Mutating a nanobody against a Nitrospira HPt domain

The target is an HPt (histidine phosphotransfer) domain-containing protein from Nitrospira, and the sequence used here may be just one domain of it. The site in question is a mostly helical patch that combines hydrophobic side chains, acidic groups and several glycines.

Target sequence: MQTPPPASSDRVLVRIERDFESIVPGFLANRKKDLHTLHRALAEKDFRTIQLLGHRMKGDGGGYGFDRISEIGGVMELAAQRQDYAASEQHIKQLEHFLACVHIEYV

Starting nanobody (VHH): EVQLVESGGGLVQTGGSLRLSCTASGSIFSFNLVGWYRQVPGTQYELVAGIFSSGSTVYEDSVKGRFTISRDNAKNTLYLQMNSLKPEDTGMYYCAGINRRRKTKSWGQGTQVTVSS

Computed backbone of the complex, before any changes:
């Protein structure tokens, strides 16, 4: 028995302008640090921290060209505002999946 | 269309400082990202420092701790404070802004920065 992770084997392709090549790795590394903070915050039911990080990701992602990060950040912020543990957990998992599967094509 | 005009470049000794300015003809908040680029020889520009509409900032690794980007909303002006300059910082610096909704990128004409040994 075991099929994990079957869906996570797919890449998520993101096309980024080449002039961002020097900063995108740092941006993604910071989102991985945020993921660690989000897991801790969820375990502690610290919805304020989840809301703040969601809000920041909502604002920043699109500027880099990561529309998916902005989308996840927006729904994460809303879930945390209403203190919805299950929705917050779902959106944190969505971020985790995206960061694990993202592949950058510099164009 | 928003026009961008750079100033503040010049010749400076190693270890010195310069402050670049970029003035926009319209609101700099219309950009998802506005920042300073320098041209890598050949065909590409790399973002040196940027500020997003959210206020978040980003820096190329080689300039972190030495360069500071800021904006003055009342003057529609973007600044790059460059401290501890090195000869490898020499280049043409461009102010540029990206509006992803309009799918446009606006560029200034550039200002030369030269750092002597």
């Amino acid at each position: 028995m075991q099929t994990p992770p079957p869906a996570s084997s797919d890449r998520v392709l993101v096309r980024i302008e080449r002039d961002f090549e020097s900063i995108v790795p740092g941006f993604l590394a910071n989102r991985k640090k945020d993921l660690h903070t989000l897991h801790r915050a969820l375990a502690e039911k610290d919805f304020r921290t989840i809301q703040l990080l969601g809000h920041r990701m909502k604002g920043d992602g699109g500027g880099y060209g990561f529309d998916r990060i902005s989308e996840i950040g927006g729904v994460m912020e809303l879930a945390a505002q209403r203190q919805d543990y299950a929705a917050s957990e779902q959106h944190i998992k969505q971020l985790e999946h995206f960061l694990a599967c993202v592949h950058i094509e510099y164009v | 269309e928003v026009q961008l005009v750079e100033s503040g470049g010049g010749l400076v000794q190693t270890g010195g400082s310069l402050r670049l300015s970029c003035t926009a003809s319209g609101s700099i908040f219309s950009f998802n990202l506005v920042g300073w680029y320098r041209q890598v020889p050949g065909t590409q520009y790399e973002l040196v420092a940027g500020i997003f509409s959210s206020g978040s900032t980003v820096y190329e690794d080689s300039v972190k701790g030495r360069f500071t980007i800021s904006r003055d909303n009342a003057k529609n002006t973007l600044y790059l404070q460059m401290n501890s300059l090195k000869p490898e910082d020499t280049g043409m610096y461009y102010c540029a802004g990206i509006n992803r909704r309009r799918k446009t990128k606006s560029w200034g004409q550039g200002t030369q920065v030269t750092v002597s040994s």

Residues are numbered sequentially along each chain, without an antibody numbering scheme. The target's site comprises D19, F20, R56, G59, D60, G62, G63 and Y64 in helices, E17 in a strand, and I23 and G65 in loops. All structures and binding effects described here are computed, and none has been measured. Each variant is compared with the parent sequence, meaning the best design up to that point. Mutated positions always belong to the nanobody.

The first variant changes S to G at position 54, in CDR2, and K to Y at position 105, in CDR3. Computed binding goes down. Neither the starting sequence nor this variant has a reliable placement on the target, so the loss cannot be traced to a contact.

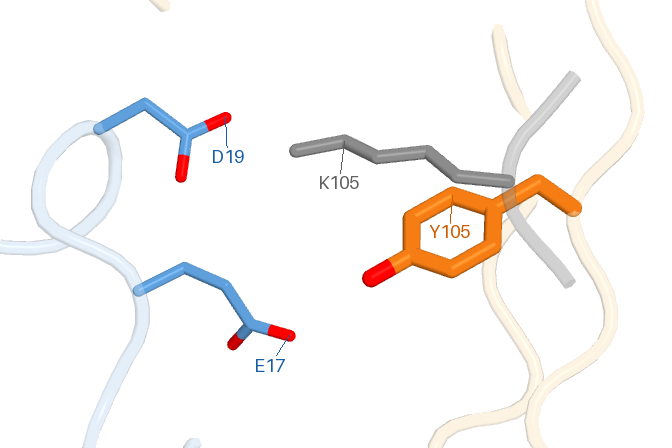
K to Y at position 105 near target E17 and D19, with the old side chain in gray, the new one in orange and target residues in blue. The close-ups each come from a single predicted structure, whose polar contacts are dashed; the text goes by what most predictions agree on, which may be fewer bonds.

Changing S to K at position 56 and V to Y at 58, both in CDR2, together with R to F at 100 in CDR3, gives a predicted loss. The mutations move a positive charge between loops and add two aromatic rings, but the binding geometry stays uncertain.

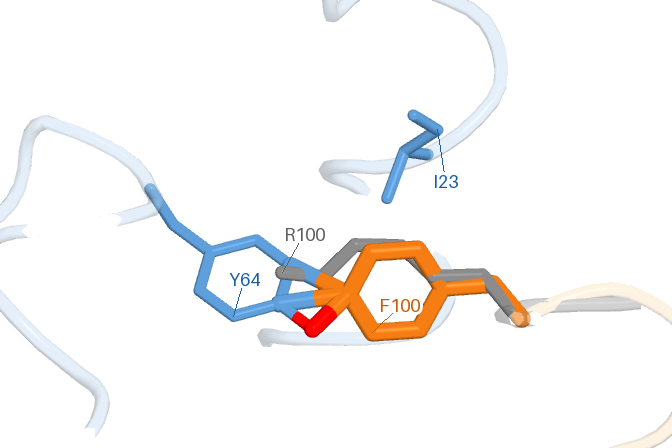
R to F at position 100 with target I23 and Y64, the old binder laid onto the new pose.

With S to R at position 56, Y to M at 59 in CDR2 and R to H at 100, computed binding falls. Again there is no dependable model of the complex, and the three effects cannot be separated.

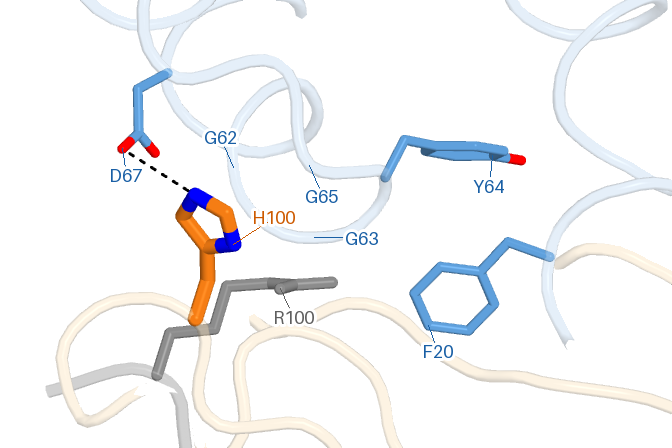
R to H at position 100 with target F20, G62 to G65 and D67.

S to R at position 56 alone brings a predicted loss. A long, charged side chain is thus disfavored here relative to serine, although no trustworthy contacts show why.

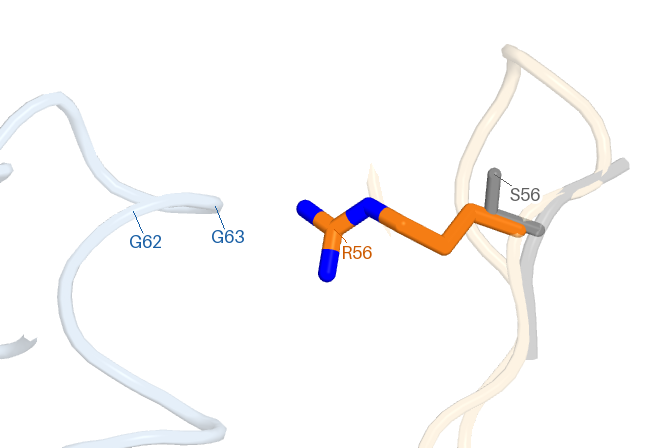
S to R at position 56 with target G62 and G63, the old binder laid onto the new pose.

The next variant combines L to H at position 33 in CDR1, F to W at 52 in CDR2 and R to T at 100. Computed binding goes down, and the nanobody's placement remains unresolved.

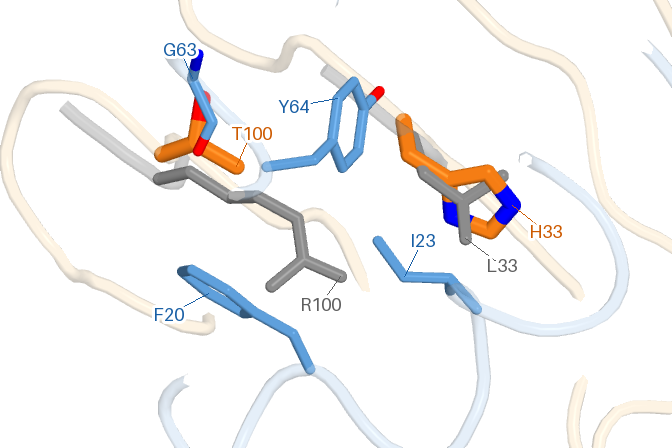
R to T at position 100 and L to H at 33 with target F20, I23, G63 and Y64, the old binder laid onto the new pose.

F to N at position 52, paired with R to N at 100, yields a predicted loss. Small amides replace an aromatic ring and a positive charge, but without a credible pose neither removal can be singled out.

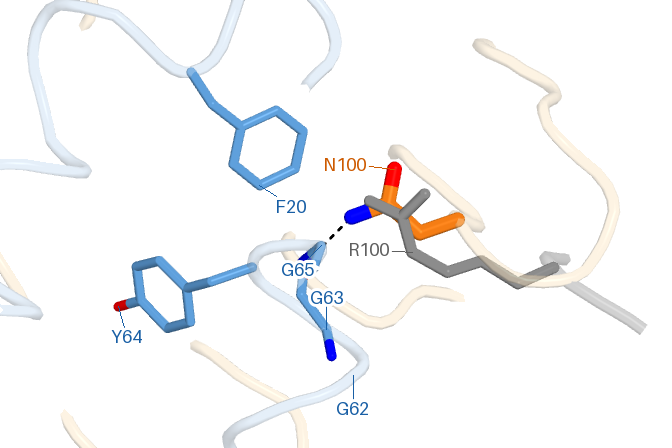
R to N at position 100 with target F20 and G62 to G65.

For L to N at position 33, S to H at 54 and R to L at 100, computed binding drops. The interface is still too uncertain to explain the result.

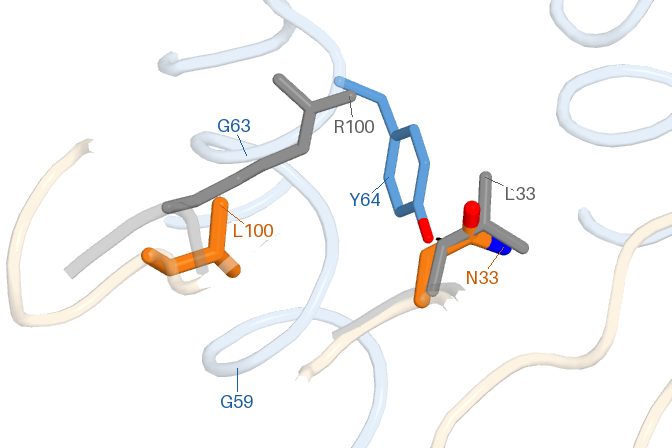
R to L at position 100 and L to N at 33 with target G59, G63 and Y64, the old binder laid onto the new pose.

I to S at position 98, in CDR3, leaves computed binding about the same. Trading a hydrophobic side chain for a small polar one does not settle the pose, and the starting sequence remains the parent.

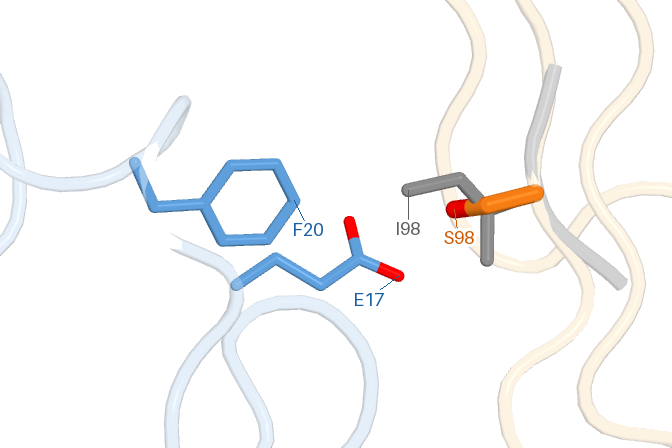
I to S at position 98 with target E17 and F20.

L to M at position 33 produces a predicted gain. The nanobody now has a confident placement, with M33 resting against target F20. Methionine is hydrophobic like leucine but unbranched and more flexible, which may let it fit the aromatic ring better. This variant becomes the parent sequence.

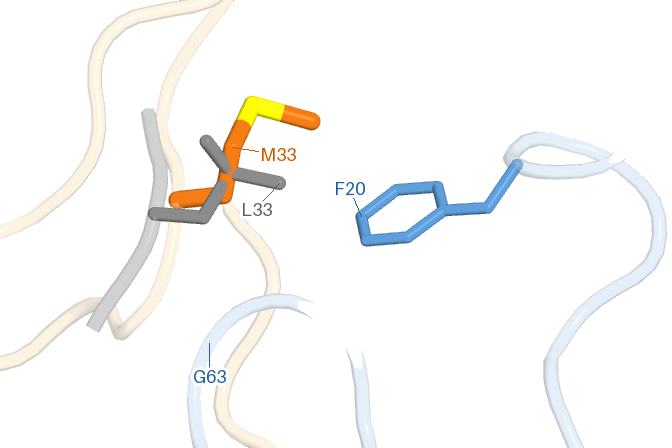
L to M at position 33 with target F20 and G63.

Three CDR2 mutations follow, F to W at position 52, S to T at 53 and S to R at 56, and computed binding goes down sharply. In the parent, F52 lies against target G63 and Y64, S53 grazes target G59, and S56 hydrogen bonds to target D60. The variant has no reliable pose. All three replacements are larger, so crowding is a plausible cause.

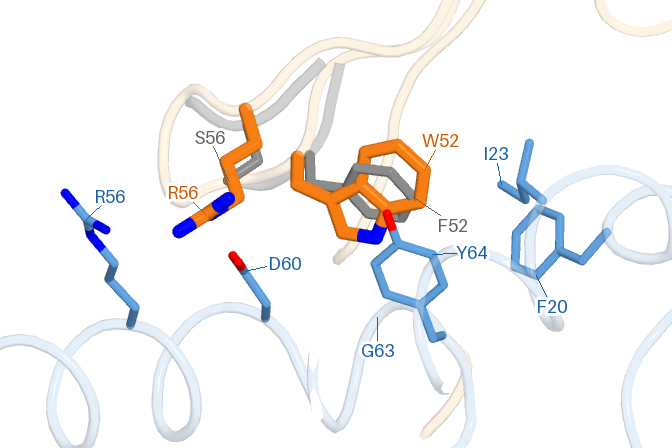
F to W at position 52 and S to R at 56 with target F20, I23, R56, D60, G63 and Y64.

S to D at position 54 causes a large predicted loss. The serine sits against target G59 and hydrogen bonds to target D60, whereas with aspartate the placement becomes uncertain. A carboxylate in place of the hydroxyl probably repels D60.

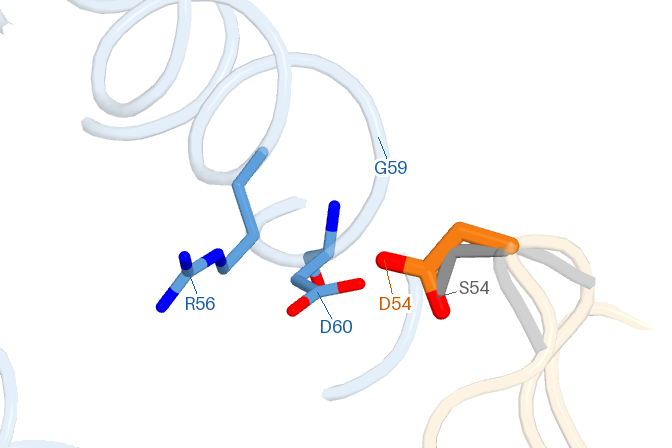
S to D at position 54 with target R56, G59 and D60, the variant laid onto the earlier design's pose.

When R changes to Y at position 100, computed binding declines. The arginine hydrogen bonds to the backbone of target G63 and Y64 and lies along both residues and G65. With tyrosine, no dependable pose remains. Arginine's flexible reach and multiple hydrogen bond donors appear to suit this exposed backbone, consistent with the losses in all earlier variants that replace it.

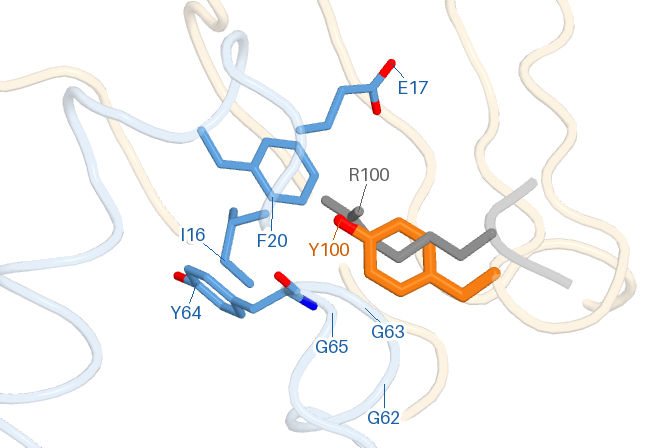
R to Y at position 100 with target I16, E17, F20 and G62 to G65.

Combining S to G at position 54, V to P at 58 and K to R at 105 gives a large predicted gain. G54 replaces serine's contacts with backbone hydrogen bonds, one to the backbone of target G59 and one to target D60. Nanobody G55 and S56 also gain backbone bonds to D60, the latter in place of a side-chain bond. P58 touches target I23 as valine did, and F52 now reaches it too. R105 keeps lysine's salt bridge to target D19 but not that to E17, while R100 loses contact with target G65.

Glycine may let CDR2 settle closer to the helix, and proline may stiffen it. No mutation is isolated, however, and G54 also appeared in the first variant's predicted loss, in a different background. All three are carried into the new parent sequence.

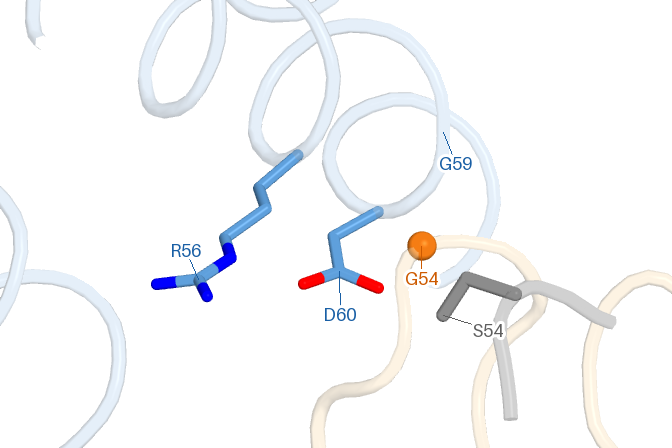
S to G at position 54 with target R56, G59 and D60.

G to Q at position 55 in CDR2, with P to D at 58, lowers computed binding substantially. Glycine's backbone bond to target D60 gives way to a glancing contact. D58 still touches target I23 and adds packing and a hydrogen bond with target Y64, but nanobody S56 loses both kinds of contact with Y64 and regains its side-chain bond to D60. The turn may need glycine, or a charge beside I23 may be costly.

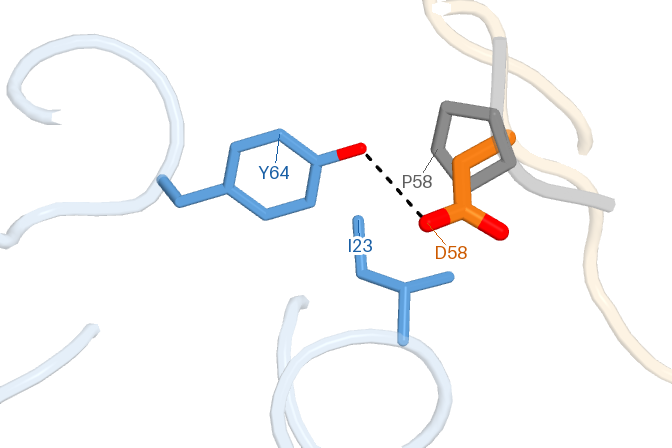
P to D at position 58 with target I23 and Y64.

F to L at position 52, P to S at 58 and R to K at 105 together bring a predicted loss. Phenylalanine spans target F20, I23, G63 and Y64, while leucine keeps only the last two and adds D60. S58 touches target I23 and F27, and K105 retains the D19 salt bridge. Elsewhere, nanobody M33 reaches target Y64 and L47 bonds to target S22, but S56 trades Y64 for a side-chain bond to D60, and R100 loses a salt bridge with target E17. Thinner hydrophobic coverage at position 52 is one plausible explanation.

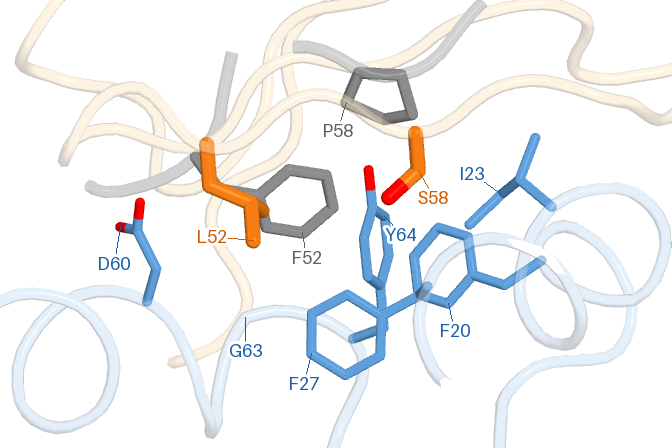
F to L at position 52 and P to S at 58 with target F20, I23, F27, D60, G63 and Y64.

With S to K at position 53 and I to L at 98, computed binding goes up. K53 lies against target G59, where serine hydrogen bonded to the backbone, and L98 meets target F20 as isoleucine did. Nanobody N32 gains contact with target G63, and F52 with target D60. This suggests a closer overall fit, though either mutation could be responsible. Both pass into the parent sequence.

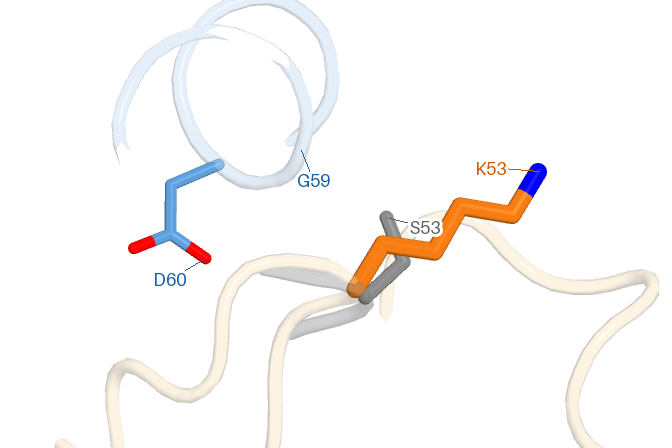
S to K at position 53 with target G59 and D60.

K to Q at position 53 makes no appreciable difference to computed binding. Glutamine rests on target G59 as lysine does, which suggests that the positive charge matters little. The parent keeps K53.

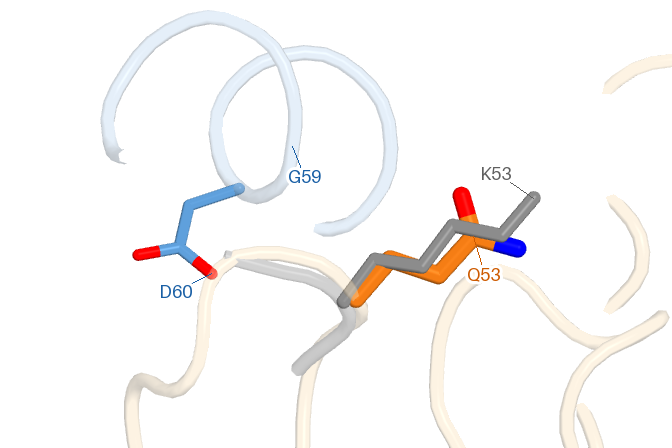
K to Q at position 53 with target G59 and D60.

Changing K to R at position 53, G to L at 54 and R to P at 100 leads to a large predicted loss. R53 no longer holds contact with target G59, and L54 touches it without glycine's backbone bonds to G59 and D60. P100 makes no lasting contact, giving up arginine's salt bridge to target E17 and bonds to the backbone of G62, G63 and Y64. The pose shifts, bringing nanobody L47 to target D19 and S22 while F52 leaves F20 and D60. Losing polar anchors in both loops probably outweighs the new contacts.

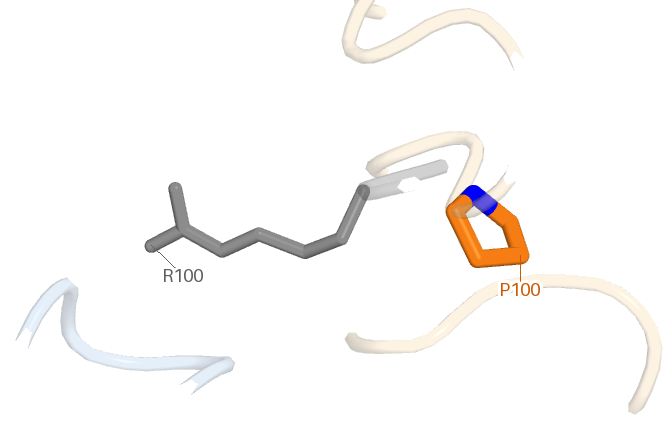
R to P at position 100, the old binder laid onto the new pose, with no target residue close enough to be drawn.

The best design overall carries M33, K53, G54, P58, L98 and R105. It shows a large predicted gain over the start and has a confidently modelled interface.

Final sequence: EVQLVESGGGLVQTGGSLRLSCTASGSIFSFNMVGWYRQVPGTQYELVAGIFKGGSTPYEDSVKGRFTISRDNAKNTLYLQMNSLKPEDTGMYYCAGLNRRRKTRSWGQGTQVTVSS

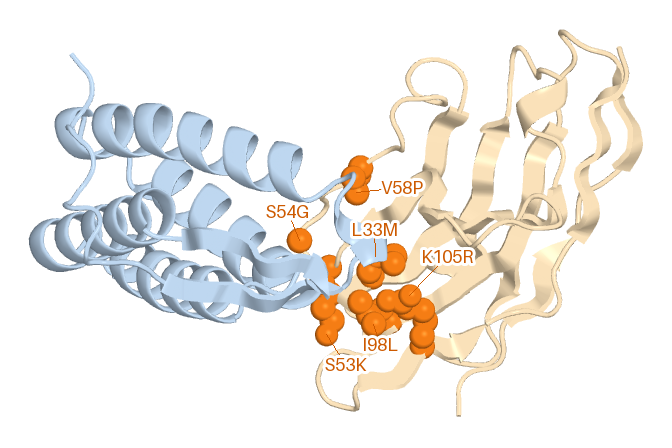
The whole final complex, with the target in pale blue, the nanobody in pale orange and side chains that differ from the start as orange spheres.

The predictions favor a binder that covers target F20 and I23 with hydrophobic side chains. Flexible M33 and L98 meet F20, P58 meets I23, and framework L47 touches both, as does aromatic F52, which extends to D60, G63 and Y64. Beside target G59 and D60, they favor a compact turn of G54, G55 and S56 that bonds through its backbone, with S56 also engaging Y64. Position 53 accepts lysine or glutamine. Arginine at 100 links target E17 to the backbone of G62 to Y64, while R105 and framework Y37 engage target D19. The predictions argue against aspartate at 54, arginine at 56 and replacing R100 and, less certainly because those mutations come in groups, against bulk at 54 and 55 or exchanging F52.